The target is an HTH cro/C1-type domain-containing protein from unclassified Acidobacteriota.

Target sequence: MDVCVVIKQRLEELGLEQRDLAAAAEVTESYISQLLTGKKLPPEPGRTDIYEKMGKFLKVPGANCRSWRTTNARKT

Starting minibinder: SFDLDREIERVRRKMHRAIRREARRRGLPKKVKEEMLSNFDFYHPFVALYLGMVEEKNGSISEREAKRHLRDFQEYYREKRRSMAEEELAKQ

This is the structural model for those sequences.
Amino acid sequence: MDVCVVIKQRLEELGLEQRDLAAAAEVTESYISQLLTGKKLPPEPGRTDIYEKMGKFLKVPGANCRSWRTTNARKT
Amino acid sequence: SFDLDREIERVRRKMHRAIRREARRRGLPKKVKEEMLSNFDFYHPFVALYLGMVEEKNGSISEREAKRHLRDFQEYYREKRRSMAEEELAKQ
Repeated sequence: MDVCVVIKQRLEELGLEQRDLAAAAEVTESYISQLLTGKKLPPEPGRTDIYEKMGKFLKVPGANCRSWRTTNARKT
Repeated sequence: SFDLDREIERVRRKMHRAIRREARRRGLPKKVKEEMLSNFDFYHPFVALYLGMVEEKNGSISEREAKRHLRDFQEYYREKRRSMAEEELAKQ
């Protein structure tokens, strides 16, 4: 499965732009563009803060569940 | 010798089985089970993409490093799965 295709399709379904995803994930639009064209590595698996923000923005089921860590200590 | 694609797929299948087994054991609604599967299926390809791109750029990836990332991902999702189940049961 090509995750970049899935993200592009989901943005189209929701009527959202790559810049909106970037804003939601608190990364640059350049990073999102390079990620979706395969020019940049995705965030390492431990960056759950970025993945949770992306999942929430893209309305992935269960994305609103809180992390195992307290919310007041999330800086990664 | 080490086959990254095979290990990534093995972990995916293992986690699908674990999700379905836990949902059955805890008596979770089918909707909650499907949410767990959909959540996992959204994030697992990112782990696969990350590891695959590291391997391509470096010409290889160590078995130890690949398995460490996959183990950390499995631990994270086991904890997330438990949290989702506990949240659902608390509604009852």

All structures and binding effects here come from computation rather than measurement.

## Mutant 1: Pro45Leu and Leu49Thr

In the Pro45Leu/Leu49Thr variant, the predicted interaction with the target is strengthened. In binder helix 2, Pro45 touches only target Val3, whereas leucine also reaches Val6, Cys65 and Trp68. Binder Thr49 keeps leucine's contacts with target Val3 and Pro42 and adds a hydrogen bond to the Val3 backbone. Wider hydrophobic coverage, that bond and removing a helical proline could all help, but the pose also shifts and their shares are unknown. Both substitutions carry forward.

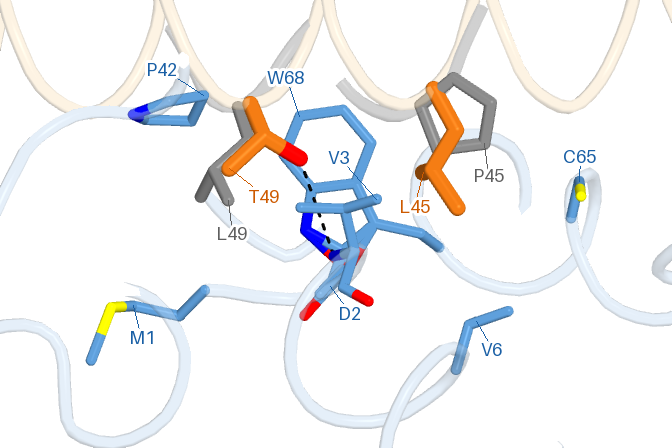
Pro45Leu and Leu49Thr near target Val3, Val6, Pro42, Cys65 and Trp68, with the old binder overlaid on the new pose (old side chains gray, new orange, target blue). Each close-up shows one of several predicted models, with close polar atoms joined by dashes; the text goes by what most predictions agree on, which may be fewer bonds.

## Mutant 2: Leu45Lys

When Leu45Lys is modeled, the complex is destabilized. Lysine lies against target Asp2, Val3 and Val6 in a shifted pose, giving up Cys65 and Trp68. This largely nonpolar patch probably suits leucine better than a charged side chain, and Leu45 stays.

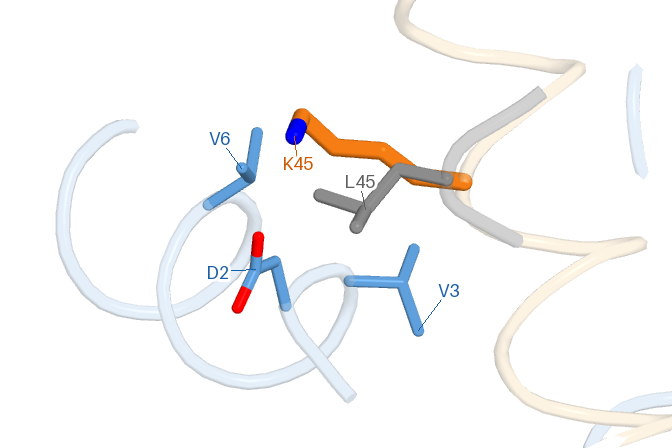
Leu45Lys beside target Asp2, Val3 and Val6, with the old binder overlaid on the new pose.

## Mutant 3: Tyr43Met

Introduced into binder helix 2, Tyr43Met improves predicted affinity. Methionine still rests on target Tyr51 and Glu52, though without tyrosine's Thr48 contact or its hydrogen bond to the Glu52 backbone. Nearby, binder Phe42 gains target Val3 and binder Phe46 gains target Leu35, so a slimmer, flexible side chain may let its neighbors settle. Met43 joins the running best.

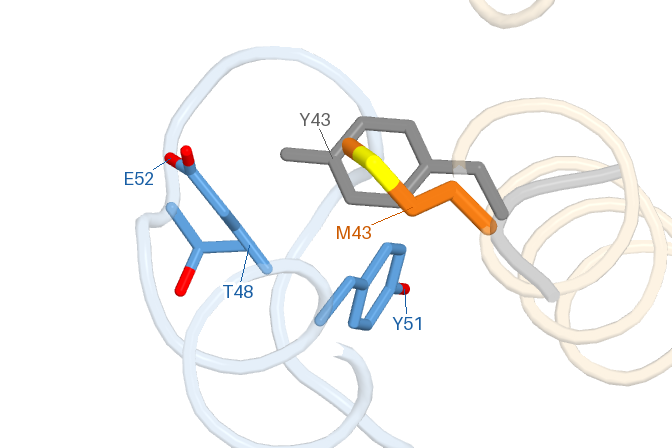
Tyr43Met with target Thr48, Tyr51 and Glu52.

## Mutant 4: Met53Arg

With Met53Arg, predicted affinity improves over the running best. Farther along helix 2, methionine contacts target Leu41 and Pro42; arginine keeps Leu41 and forms a salt bridge with Asp2. Charge pairing is the likely benefit, particularly as another bridge appears between binder Asp41 and target Arg66. Arg53 is kept.

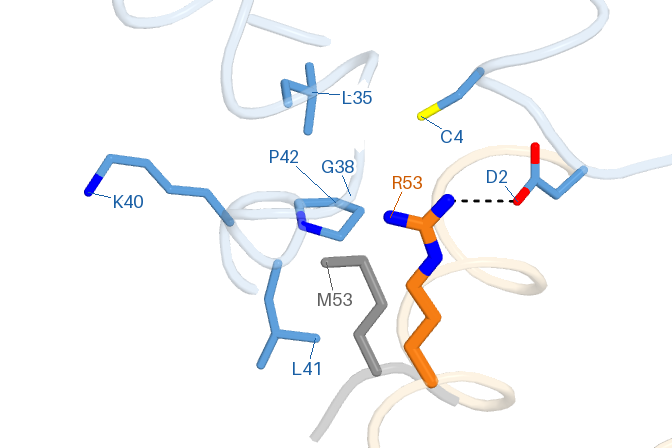
Met53Arg among target Asp2, Lys40, Leu41 and Pro42.

## Mutant 5: Asp41Lys

In the Asp41Lys variant, the modeled interaction is greatly weakened. On helix 2, aspartate touches target Gly62 and Cys65 and pairs with Arg66. Lysine finds target Trp68 and a hydrogen bond to the Pro61 backbone, but the salt bridge goes, and binder Phe42 and Leu45 both leave target Cys65. A positive charge probably fits poorly near Arg66. The binder keeps Asp41.

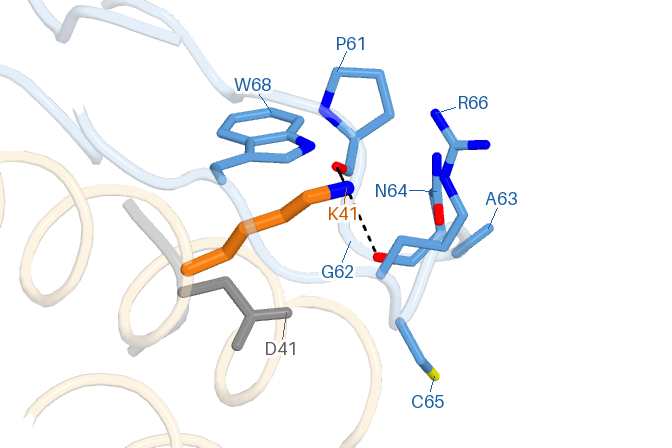
Asp41Lys next to target Pro61, Gly62, Cys65, Arg66 and Trp68.

## Mutant 6: Tyr50Phe and Arg53Glu

When Tyr50Phe and Arg53Glu are modeled together in helix 2, the complex is destabilized. Phenylalanine covers the same target stretch as tyrosine, Pro42 through Pro45. Glutamate touches target Met1 and Leu41 but cannot pair with the acidic Asp2, and binder Asp41 loses its salt bridge too. The charge reversal looks the likelier cause, although it is not tested alone. Neither substitution is kept.

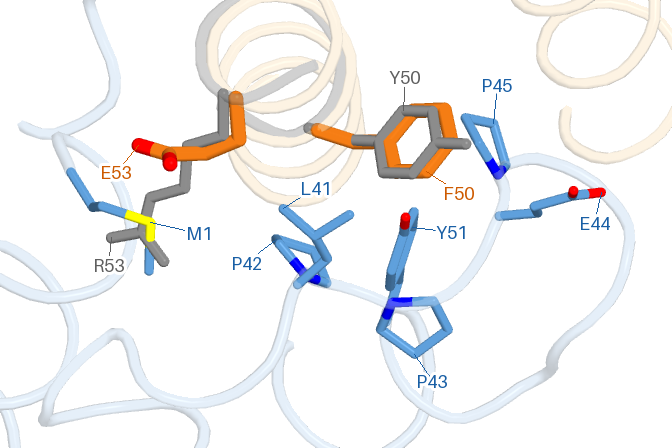
Tyr50Phe and Arg53Glu with target Met1 and Leu41 through Pro45.

## Mutant 7: Thr49Arg

Placed in the binder, Thr49Arg severely compromises predicted affinity. Arginine forms a salt bridge with target Asp2, but binder Arg53 loses its own bridge to that residue, and threonine's hydrogen bond to the target Val3 backbone disappears. The arginines, one helical turn apart, seem to compete for the same partner. Thr49 remains.

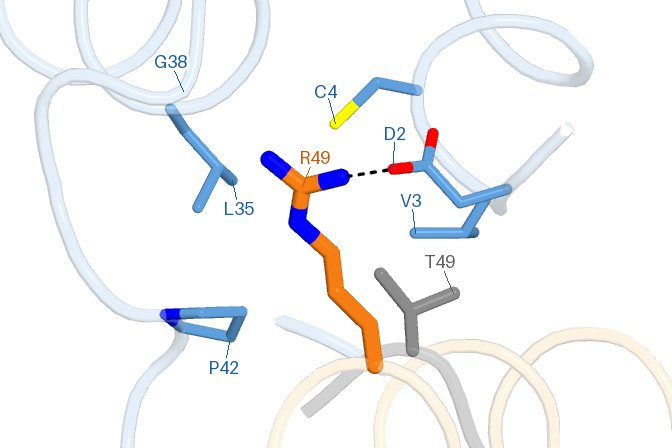
Thr49Arg near target Asp2, Val3, Cys4 and Pro42.

## Mutant 8: Phe42Met and Lys80Arg

For Phe42Met with Lys80Arg, predicted affinity falls far below the running best. Phe42, on helix 2, sits among target Val3, Ile7, Met54, Gly55, Leu58, Val60 and Cys65; methionine retains only Gly55, Val60 and Cys65. On helix 3, Arg80 preserves lysine's salt bridge to target Glu52 but approaches the positive Lys56. An underfilled hydrophobic pocket and charge repulsion may both contribute. The pair is dropped.

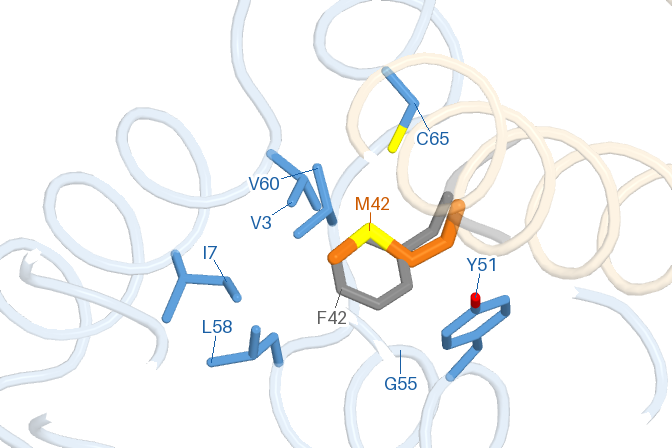
Phe42Met amid target Val3, Ile7, Gly55, Leu58, Val60 and Cys65.

## Mutant 9: Phe46Met and His69Ser

In the Phe46Met/His69Ser variant, the computed interaction is strengthened. Met46, on helix 2, holds target Val3, Tyr51 and Met54 while trading Ile7, Leu35 and Pro42 for Pro43. Ser69, on helix 3, keeps target Pro45 and loses Glu44. These sparser contacts do not explain the gain, though binder Thr49 and Tyr50 now reach target Pro42 and Leu41, respectively, which may help. Both substitutions enter the running best.

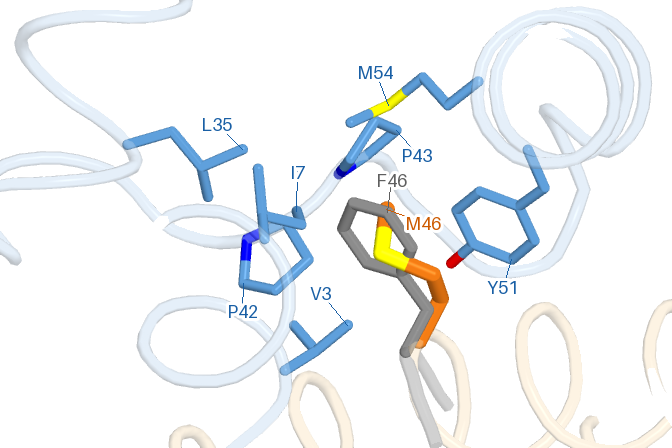
Phe46Met with target Val3, Ile7, Leu35, Pro43, Tyr51 and Met54.

## Mutant 10: Phe42Leu and Tyr50Phe

When Phe42Leu and Tyr50Phe are modeled, the complex is strongly destabilized. No reliable binding arrangement emerges, so the new contacts cannot be read. Tyr50Phe preserves its contacts in mutant 6, which points tentatively to leucine failing to fill the pocket that binder Phe42 occupies. Neither substitution carries forward.

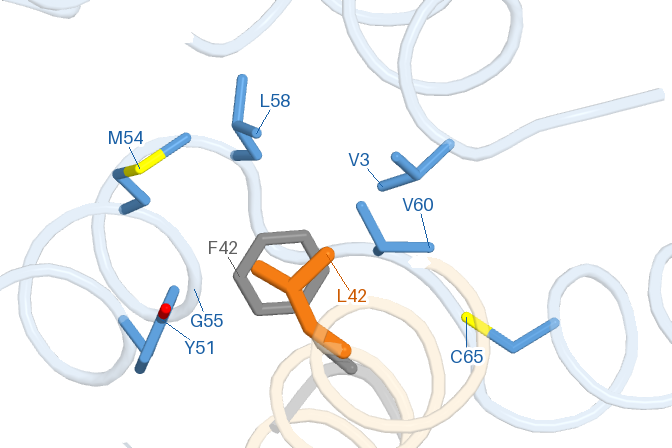
Phe42Leu with target Val3, Met54, Leu58, Val60 and Cys65.

## Mutant 11: Met43Leu and Ala48Gln

Introduced into helix 2, Met43Leu and Ala48Gln reduce expected affinity. Leucine keeps target Tyr51 but loses Glu52, while glutamine only grazes Met1 and, like alanine, Trp68. Binder Met46 also leaves target Met54, and binder Val47 leaves target Tyr51. Branched leucine may disturb the local packing, but glutamine could share the blame. Both are discarded.

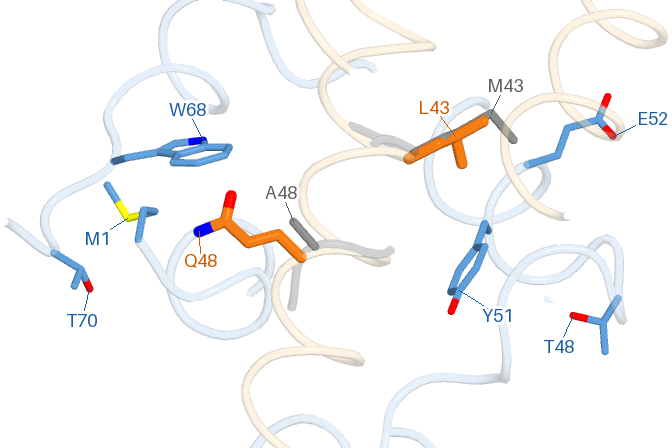
Met43Leu and Ala48Gln alongside target Met1, Tyr51, Glu52 and Trp68.

## Mutant 12: Asp41Asn and Tyr50Leu

With Asp41Asn and Tyr50Leu, predicted affinity is sharply diminished versus the running best. Asparagine keeps target Cys65 but loses Gly62, and leucine keeps Leu41, Pro42 and Glu44 but loses Pro45. Aromatic rings pack well against proline, so losing the ring may be costly. Removing the charge could also matter, although binder Asp41 shows no salt bridge in the current running best. That design stands.

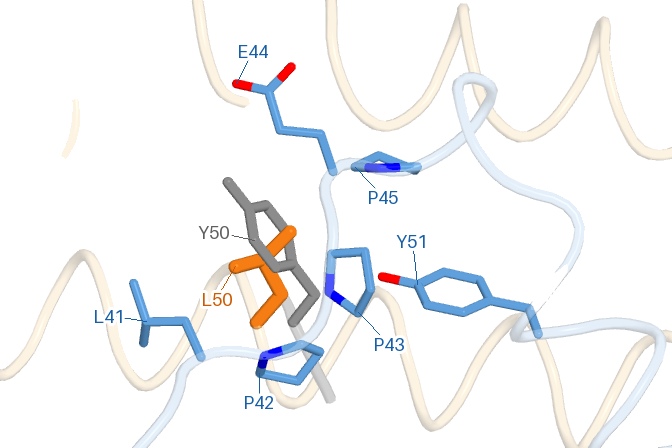
Tyr50Leu beside target Leu41 through Pro45 and Tyr51.

## Mutant 13: Tyr76Ser and Tyr77Phe

In the Tyr76Ser/Tyr77Phe variant, the predicted interaction is strengthened. On helix 3, Tyr76 touches target Thr48 and hydrogen-bonds to Glu52; serine instead bonds to Thr48 and the Gly46 backbone. Phe77 merely brushes target Thr48, where Tyr77 has no lasting contact. Binder Phe73 also gains target Pro45 and Thr48, suggesting that a small polar residue lets this helix sit closer. The substitutions are kept together, their effects unseparated.

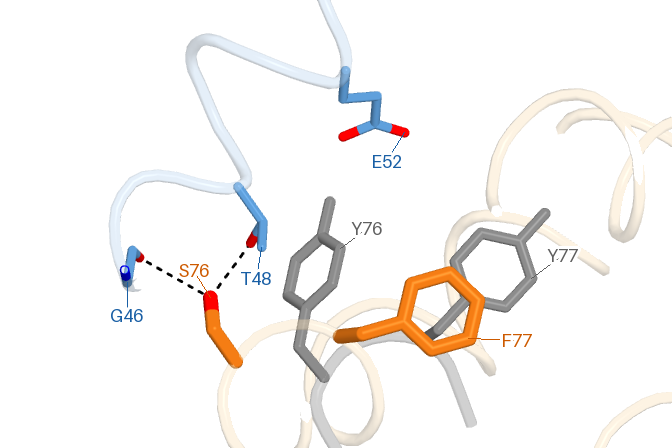
Tyr76Ser and Tyr77Phe near target Gly46, Thr48 and Glu52.

## Mutant 14: Asp3Gln

When Asp3Gln is modeled, the stability of the complex is essentially unaffected. In a loop near the binder's N-terminus, aspartate only skims target Thr76, and glutamine has no consistent partner. The position appears peripheral, and Asp3 stays.

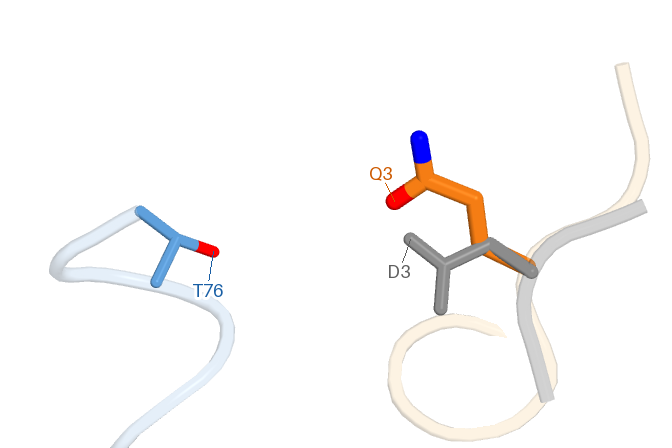
Asp3Gln with target Thr76.

## Mutant 15: Phe73Pro

Built into helix 3, Phe73Pro compromises predicted affinity. Phenylalanine spans target Pro45, Thr48 and Tyr51, while proline scarcely reaches Thr48. Binder Ser76 also loses its hydrogen bond to target Gly46, so proline may distort the helix as well as remove packing surface. Phe73 is retained.

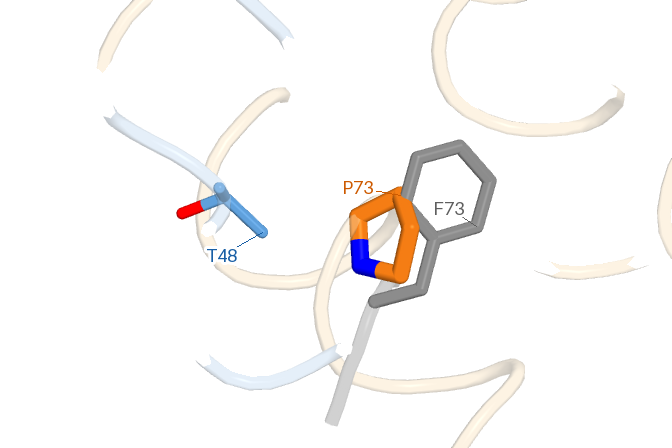
Phe73Pro near target Thr48, with the old binder overlaid on the new pose.

## Mutant 16: Asp41Glu and Met46Ala

For Asp41Glu with Met46Ala, computed affinity is diminished versus the running best. Glutamate still touches target Gly62 and Arg66, but its salt bridge moves from Arg66 to Arg69. Alanine keeps target Val3 and Tyr51 and loses Pro43 and Met54, probably leaving a gap. Either change could be responsible, and neither is kept.

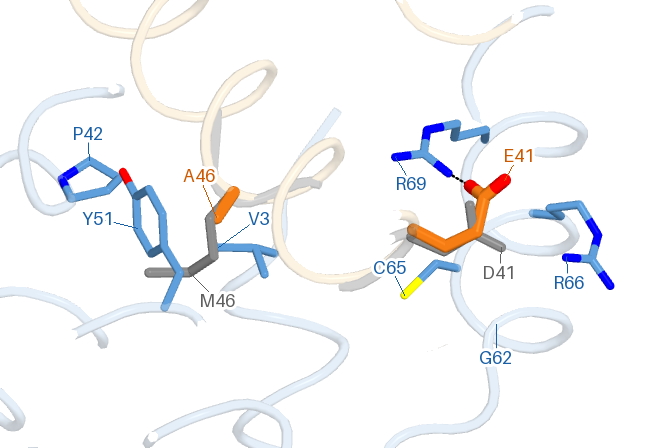
Asp41Glu and Met46Ala with target Val3, Tyr51, Gly62, Arg66 and Arg69.

## The overall best and what the target wants

The best design is mutant 13, predicted to bind far better than the start. It carries Tyr43Met, Pro45Leu, Phe46Met, Leu49Thr, Met53Arg, His69Ser, Tyr76Ser and Tyr77Phe.

Final sequence: SFDLDREIERVRRKMHRAIRREARRRGLPKKVKEEMLSNFDFMHLMVATYLGRVEEKNGSISEREAKRSLRDFQESFREKRRSMAEEELAKQ

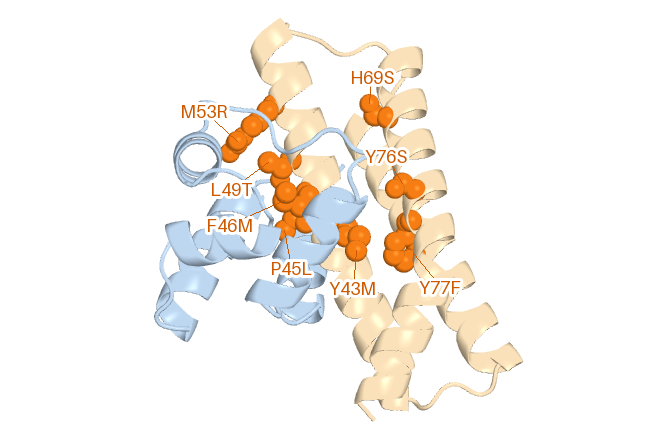
The final complex, with the target pale blue, the binder pale orange and side chains that differ from the start as orange spheres.

The predictions favor a hydrophobic face on binder helix 2. Phe42 fills the pocket around target Ile7, Met54 and Leu58, Leu45 bridges target Val3 and Trp68, and flexible methionines at 43 and 46 meet target Tyr51. Aromatic rings at binder 50 and 73 cover the target's proline-rich loop around Pro45.

Around that core, they favor small hydrogen-bonding residues that reach the target backbone, binder Thr49 and Ser76, and complementary charges: binder Arg53 for target Asp2, and binder Asp41 for target Arg66. The preferences at binder 42, 46, 50 and 76 are less certain because they rest on paired substitutions.

The models argue against lysine at binder 41 or 45, a competing arginine at 49 and proline at 73. More tentatively, they also disfavor an acid at 53, alanine at 46 and giving up the ring at 42 or 50.